Editing a minibinder against a TonB C-terminal domain-containing protein

The target is a TonB C-terminal domain-containing protein from Acidithiobacillus.

Target sequence: MPPAPVTPPPPTPAPAPPAPVYSGIGAYGSGARSQVKRNLRISAIIKRLHLHGTVVVSFRVSPGGGKAFTVRVVGGTSNPLIRRAALRALSATAFPAYTSTMPNKALTFTVPIEIS

Starting binder: DDGELRVKMSARRAGGRVTMNISLSKNVSMTLDAPEGSKADVAEMRRRAEAMAKSLSPEMREDLMELREAFADMVMQ

A model of the two together, with the target as the first chain:
């Protein structure tokens, strides 16, 4: 006697597409901090008064790079000479385009800028 | 005499106003004061700083004008 037909198991659902894997954001942020620091101009009065401090800035950069936008000071010293120096350095910086492993949307970076 | 002691500055933000007290020497000082966001008061303080700068040494003049710019940035933040 042939065995009865066995009901086939339900089809296995198709695997979900893999989630996007993003990398390089941290390296970009470290590079962005370094670029801003390279554009620091320490004025004579900052040197004469022996001023030092850290300004923590938050800003956004588009995937195509360029100038930062949505710039805010979010921490560090309140000294106006130190804050001005950090913000001027940031405004003088043109950031590179994102790499292909980064998201295709504007990202926010928060970086400390140390003046000493 | 120590040139590092000639220039002193303090700044504060209170009550919707920005105030910066500048001492360029024992007998030369200036106060900058403006409501937050006031371009007109920043322009007035620039005029007063420029007027004082005319009687200063080149080094003191440079220091005063840098401090005035920092003041303007604080007001316009």
């Amino acid at each position: 006697m042939p065995p009865a037909p066995v009901t086939p198991p339900p089809p296995t659902p198709a695997p979900a597409p893999p989630a996007p894997v993003y990398s390089g954001i941290g390296a970009y942020g470290s590079g962005a901090r370094s670029q801003v620091k390279r554009n620091l101009r320490i004025s004579a009065i900052i040197k004469r008064l022996h001023l030092h401090g850290t300004v923590v800035v938050s800003f956004r950069v588009s995937p195509g790079g360029g100038k930062a936008f949505t710039v805010r000071v979010v921490g560090g010293t309140s000294n106006p000479l130190i804050r001005r120096a950090a913000l001027r350095a940031l405004s003088a910086t043109a950031f590179p385009a994102y790499t292909s492993t980064m998201p295709n949307k504007a990202l926010t970076f928060t970086v400390p800028i140390e003046i000493s | 005499d120590d040139g590092e002691l000639r220039v002193k500055m303090s700044a504060r933000r209170a009550g919707g106003r920005v105030t910066m007290n500048i001492s360029l020497s024992k007998n030369v000082s200036m106060t900058l004061d403006a409501p937050e966001g006031s371009k007109a008061d920043v322009a007035e303080m620039r005029r007063r700083a420029e007027a004082m700068a005319k009687s200063l040494s080149p080094e003191m003049r440079e220091d005063l004008m840098e401090l005035r710019e920092a003041f303007a940035d604080m007001v316009m933040q």

All structures and binding effects here are computed estimates that would need confirming in the lab.

Problem: The starting binder is our first reference. Its M9, on the first strand, rests against target P80 and L81. What is the predicted outcome of changing M to Y at position 9?

Solution: An improvement, and this design becomes the reference. Y9 keeps both contacts and adds a hydrogen bond to target N79, while binder A70 gains contact with target R84. Tyrosine probably suits this spot because it offers a ring for the nonpolar residues and a hydroxyl for their polar neighbor.

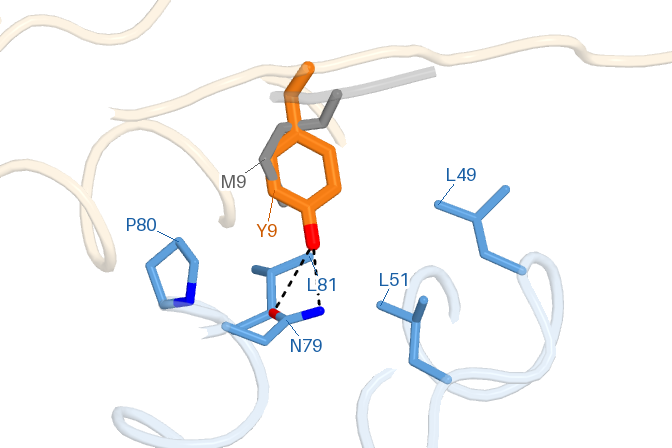
M to Y at position 9 beside target N79, P80 and L81, with the old side chain gray, the new one orange and target residues blue. Dashes in these pictures mark polar contacts in a single prediction; the description keeps to bonds found in a majority of the models.

Problem: Binder A70, on the second helix, sits against target P80, L81 and R84. Is A to G at position 70 expected to compromise binding?

Solution: Yes, severely, and the model can no longer place the binder with confidence. Glycine removes the methyl group and makes a helix more flexible, and either could undermine a close fit.

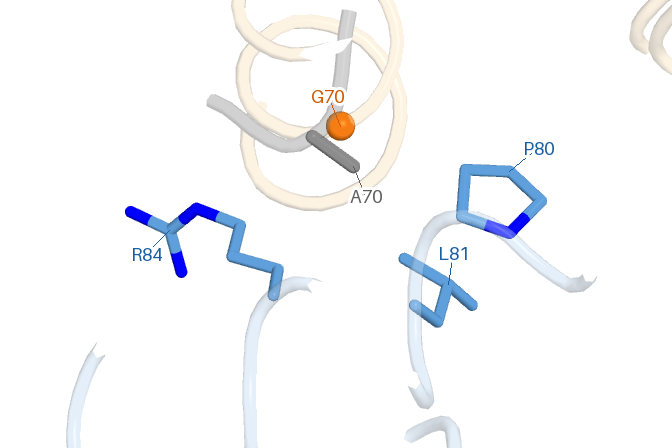
A to G at position 70, with target P80, L81 and R84.

Problem: Binder D73, on the same helix, forms a salt bridge with target R84. True or false: D to A at position 73 is predicted to outperform the reference.

Solution: False, the two roughly tie, and the reference stays. A73 has no lasting contact with the target. The bridge seems dispensable, perhaps because binder E66 and E69 also pair with that arginine.

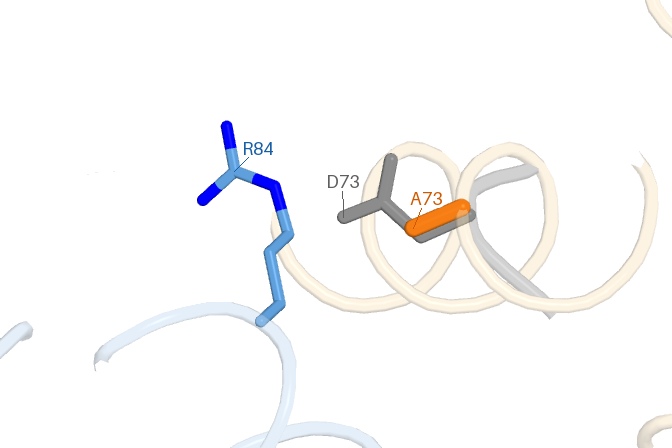
D to A at position 73, with target R84.

Problem: Binder Y9 touches target N79, P80 and L81, and helical L67 lies against target I45 and L81. Does a design with Y to T at position 9 and L to Q at position 67 outperform the reference in modelled binding?

Solution: No, it falls far behind, with no reliable bound arrangement. Threonine is much shorter than tyrosine, and glutamine brings a polar group to a greasy surface. Both plausibly weaken the nonpolar packing, though their effects cannot be separated.

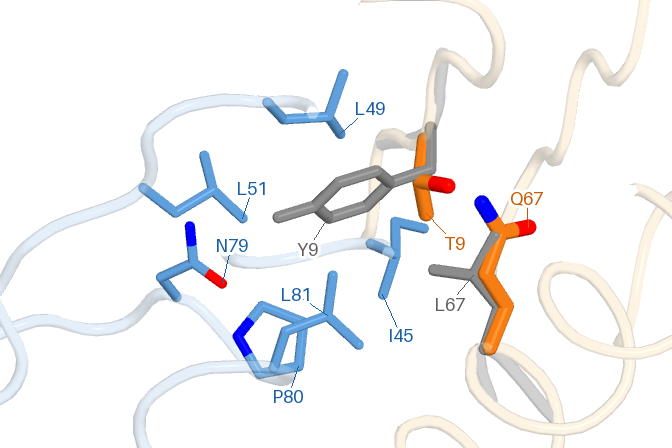
Y to T at position 9 and L to Q at position 67, overlaid on the earlier pose, with target I45, N79, P80 and L81.

Problem: Binder E59, on the second helix, packs and forms a salt bridge with target R48, while Q77, at the chain's end, grazes target V73. With E to W at position 59 and Q to N at position 77, should we expect to keep, gain or lose binding?

Solution: We should expect to lose binding. W59 only brushes target R48 and N77 only brushes target R83, although Y9 adds packing with target N79. Losing a polar partner for R48 is a plausible cause, but either edit could contribute.

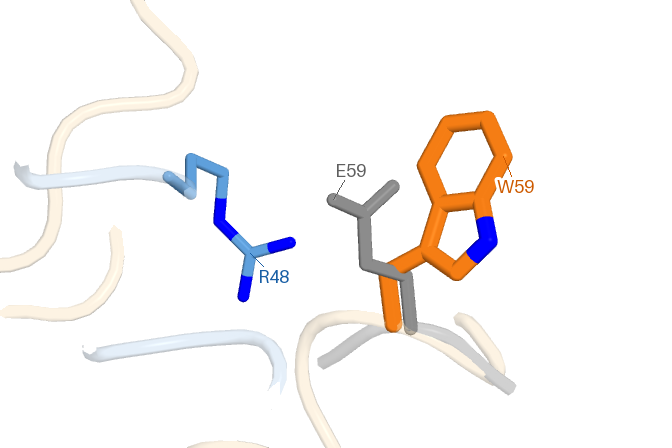
E to W at position 59, with target R48.

Problem: Binder M20, on the second strand, touches target P80, and helical E69 forms a salt bridge with target R84. What is the predicted outcome of M to R at position 20 together with E to K at position 69?

Solution: A large reduction, with no dependable placement on the target. Both edits bring positive charge toward an arginine-rich surface, and one also replaces a nonpolar contact. Repulsion is a reasonable guess, without singling out either edit.

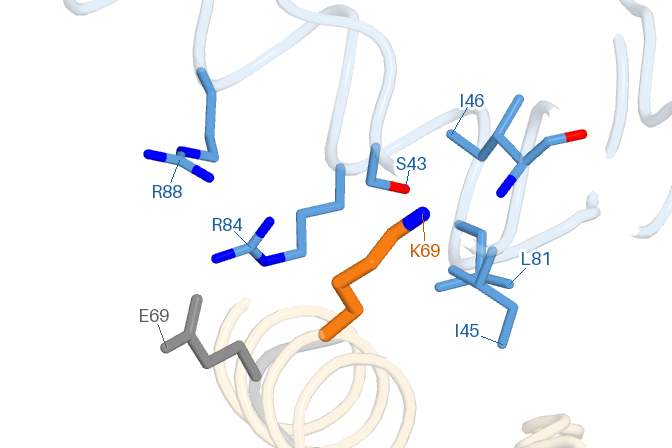
E to K at position 69, overlaid on the earlier pose, with nearby target residues including R84 and R88.

Problem: Helical binder residue E66 touches target I45, hydrogen bonds to target S43 and forms a salt bridge with target R84. Binder A70 sits against target P80, L81 and R84. Are E to Y at position 66 and A to Q at position 70 expected to compromise binding?

Solution: Yes, badly, and the binder's position becomes uncertain. The pair removes an acid and adds bulk at two closely fitted sites, and either change could be enough.

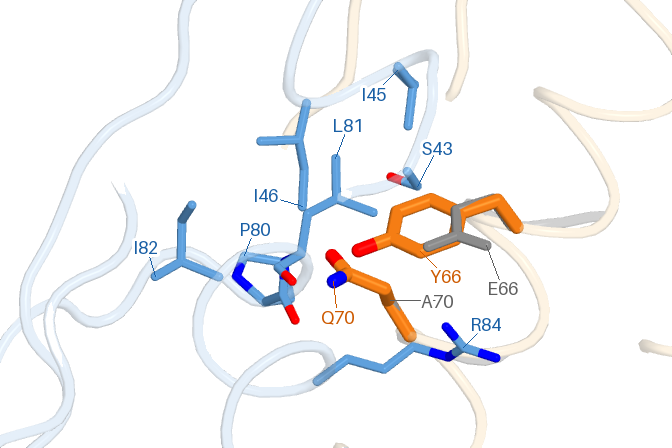
E to Y at position 66 and A to Q at position 70, overlaid on the earlier pose, with target S43, I45, P80, L81 and R84.

Problem: Binder E69 both packs and pairs its charge with target R84. True or false: E to Q at position 69 is predicted to outperform the reference.

Solution: False, they come out about even, so the reference keeps E69. Q69 loses the salt bridge but still lies against the arginine. A negative charge appears optional here.

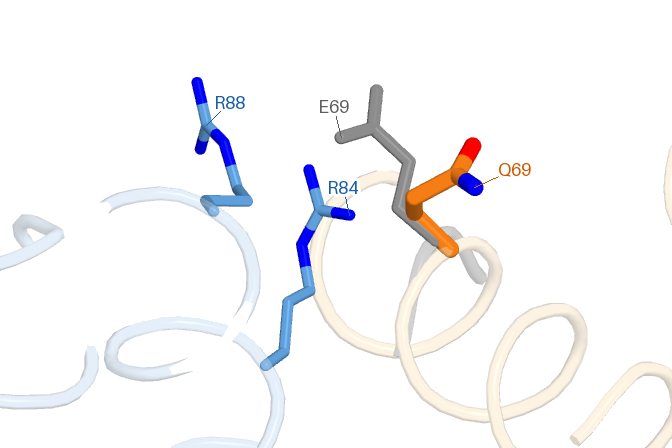
E to Q at position 69, with target R84 and R88.

Problem: Binder E59 meets target R48 through packing and a salt bridge. Does E to Q at position 59 outperform the reference in modelled binding?

Solution: Yes, it does, and it becomes the reference. Q59 keeps the packing and hydrogen bonds to the arginine instead. Binder D63 already offers R48 a negative charge, so a neutral partner may be enough, though the contacts do not fully explain the gain.

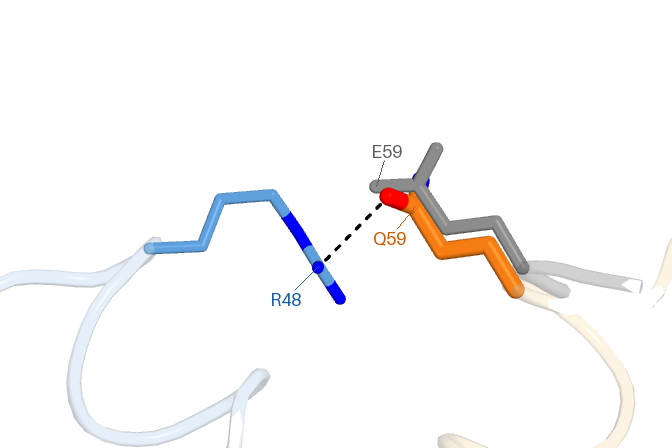
E to Q at position 59, with target R48.

Problem: Binder E66 contacts target S43 and I45 and pairs with target R84. Is E to K at position 66 likely to keep, gain or lose binding in the prediction?

Solution: It is likely to lose a great deal, and no convincing complex emerges. Reversing the charge probably turns attraction to R84 into repulsion.

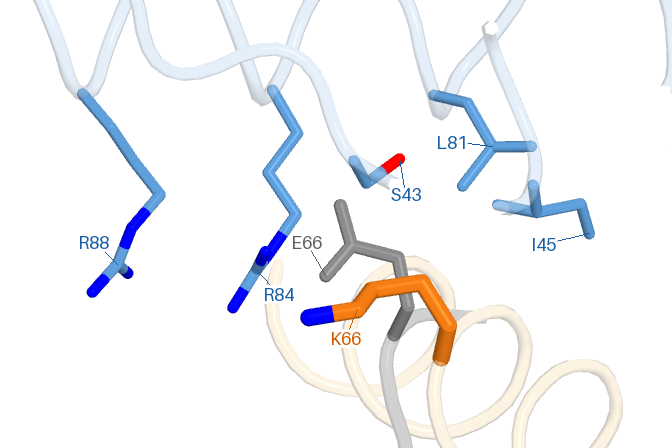
E to K at position 66, with target S43, I45 and R84.

Problem: In the current reference, binder A70 rests on target P80. What is the predicted outcome of A to E at position 70?

Solution: A steep reduction, leaving the binding pose in doubt. Even with target R84 nearby, glutamate is probably too large and polar for this spot. Taken with the glycine result, this suggests a space that fits a methyl group.

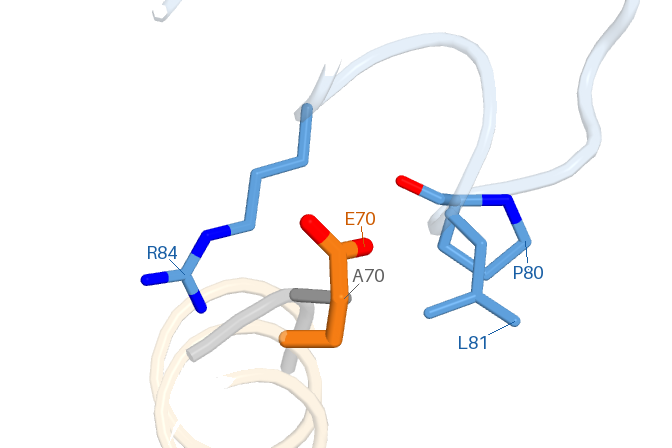
A to E at position 70, with target P80, L81 and R84.

Problem: Besides its polar bonds to target S43 and R84, binder E66 touches the nonpolar target residue I45. Is E to L at position 66 expected to compromise binding?

Solution: Yes, heavily. L66 only skims target S43, I45, L81 and R84. Binder V7 loses contact with target L49, and L67 with target I45. Binder E69 gains salt bridges to target R84 and R88, but they do not compensate. Every replacement tried at 66 fares poorly, suggesting that this acid helps seat the helix.

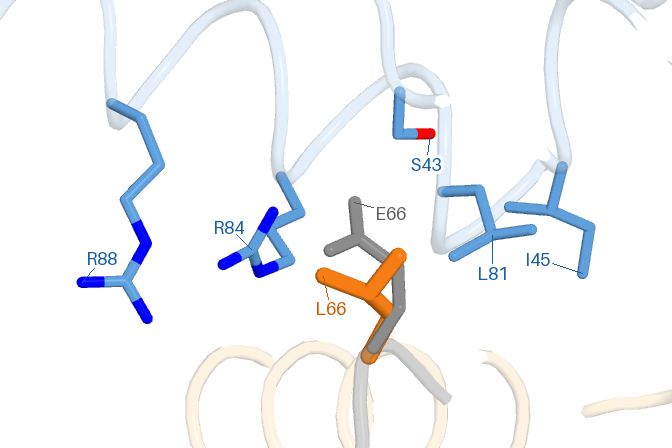
E to L at position 66, with target S43, I45, L81 and R84.

Problem: Binder Q59 hydrogen bonds to target R48, while D63, a helical turn away, forms a salt bridge with it and touches target I45. True or false: Q to E at position 59 with D to Y at position 63 is predicted to outperform the reference.

Solution: False, it underperforms. E59 takes over the salt bridge, Y63 lies against target A44, I45 and R48, and binder E69 and D73 gain bridges to target R84. Added contacts do not guarantee a better design. Since the edit at 59 undoes an earlier gain, the tyrosine's own effect is unclear.

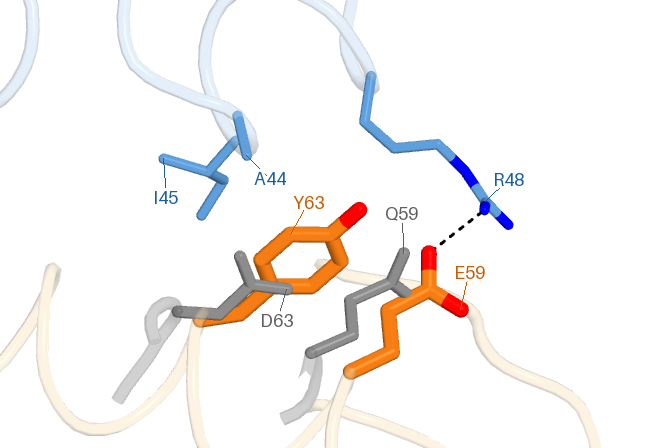
D to Y at position 63 and Q to E at position 59, with target A44, I45 and R48.

Problem: Binder Y9 covers target L51, P80 and L81 and hydrogen bonds to target N79, while E69 leans on target R84. Does Y to K at position 9 with E to D at position 69 outperform the reference in modelled binding?

Solution: No, it does far worse, and the model finds no trustworthy pose. Swapping a ring for a charge on a nonpolar patch is the likelier culprit, but the shorter acid at 69 is not tested alone.

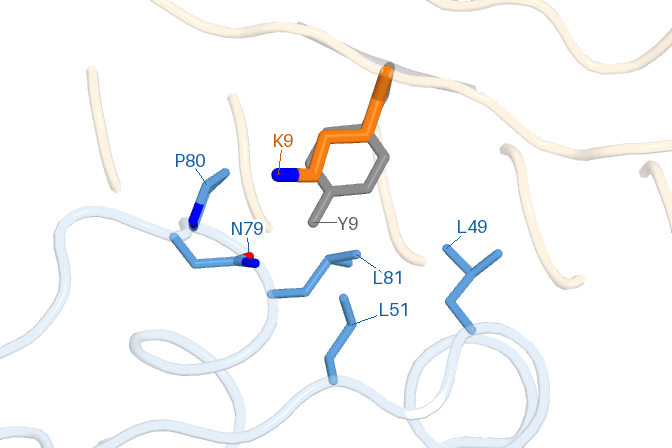
Y to K at position 9, with target L51, N79, P80 and L81.

Problem: Binder E69 touches target R84, and the terminal Q77 has no consistent partner. With E to Q at position 69 and Q to I at position 77, should we expect to keep, gain or lose binding?

Solution: We should expect a gain, and both edits enter the reference. Q69 stays against target R84, and I77 reaches target L87. Binder D73 also picks up L87 and a salt bridge to R84, while E66 loses its hydrogen bond to target S43. Q69 alone made little difference on an earlier reference, so the new nonpolar contact from I77 is the likelier source.

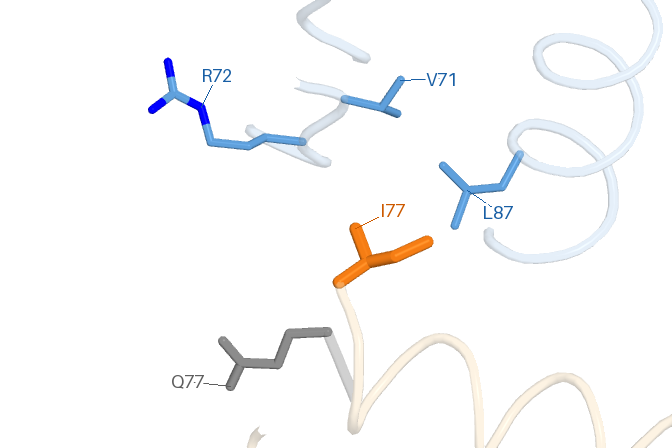
Q to I at position 77, with target V71, R72 and L87.

Problem: Neither binder E4, in the opening loop, nor R68, on the second helix, keeps any regular contact with the target. What is the predicted outcome of E to K at position 4 with R to F at position 68?

Solution: An improvement, and both edits are kept. Neither new residue holds a contact with the target. Elsewhere, binder E66 gains packing with target R84 and A70 with target L81, while D73 loses its salt bridge. The effect may be indirect, but the contacts do not explain it or show which edit matters.

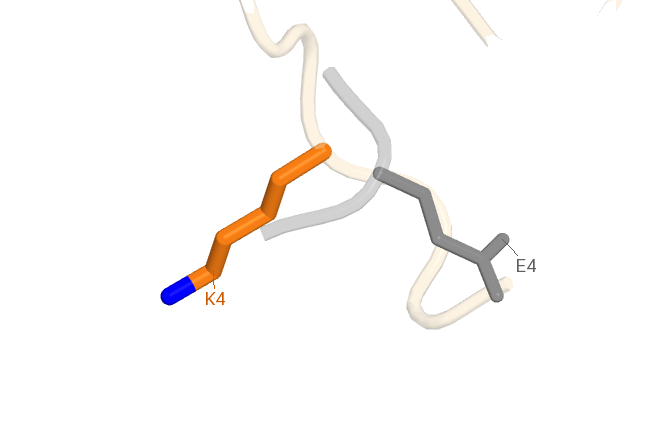
E to K at position 4, with the old binder overlaid on the new pose and no target residue near enough to draw.

That last design is the best overall, with a confidently modelled interface and predicted binding far better than at the start. It carries K4, Y9, Q59, F68, Q69 and I77.

Final binder: DDGKLRVKYSARRAGGRVTMNISLSKNVSMTLDAPEGSKADVAEMRRRAEAMAKSLSPQMREDLMELFQAFADMVMI

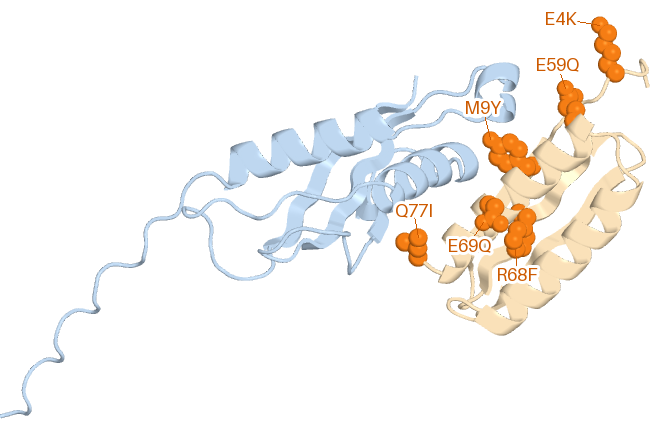
The final complex, with the target pale blue, the binder pale orange and side chains that differ from the start as orange spheres.

The predictions favor a binder that covers the target's nonpolar I45, P80 and L81. Tyrosine at binder position 9 does this while hydrogen bonding to target N79, and alanine suits the close fit at 70. Binder L67 and M20 add to this cover, although each is only ever changed alongside another residue. Isoleucine at 77 appears to extend it to target L87.

Around that patch, the predictions favor glutamate at binder position 66 facing target R84, and glutamine at 59 beside the acidic D63 facing target R48. The charges at 69 and 73 each look dispensable. The changes to avoid are replacing E66, shrinking or enlarging A70 and, on the evidence of paired edits, putting polar or positive side chains in place of the nonpolar contacts at 9, 20 and 67.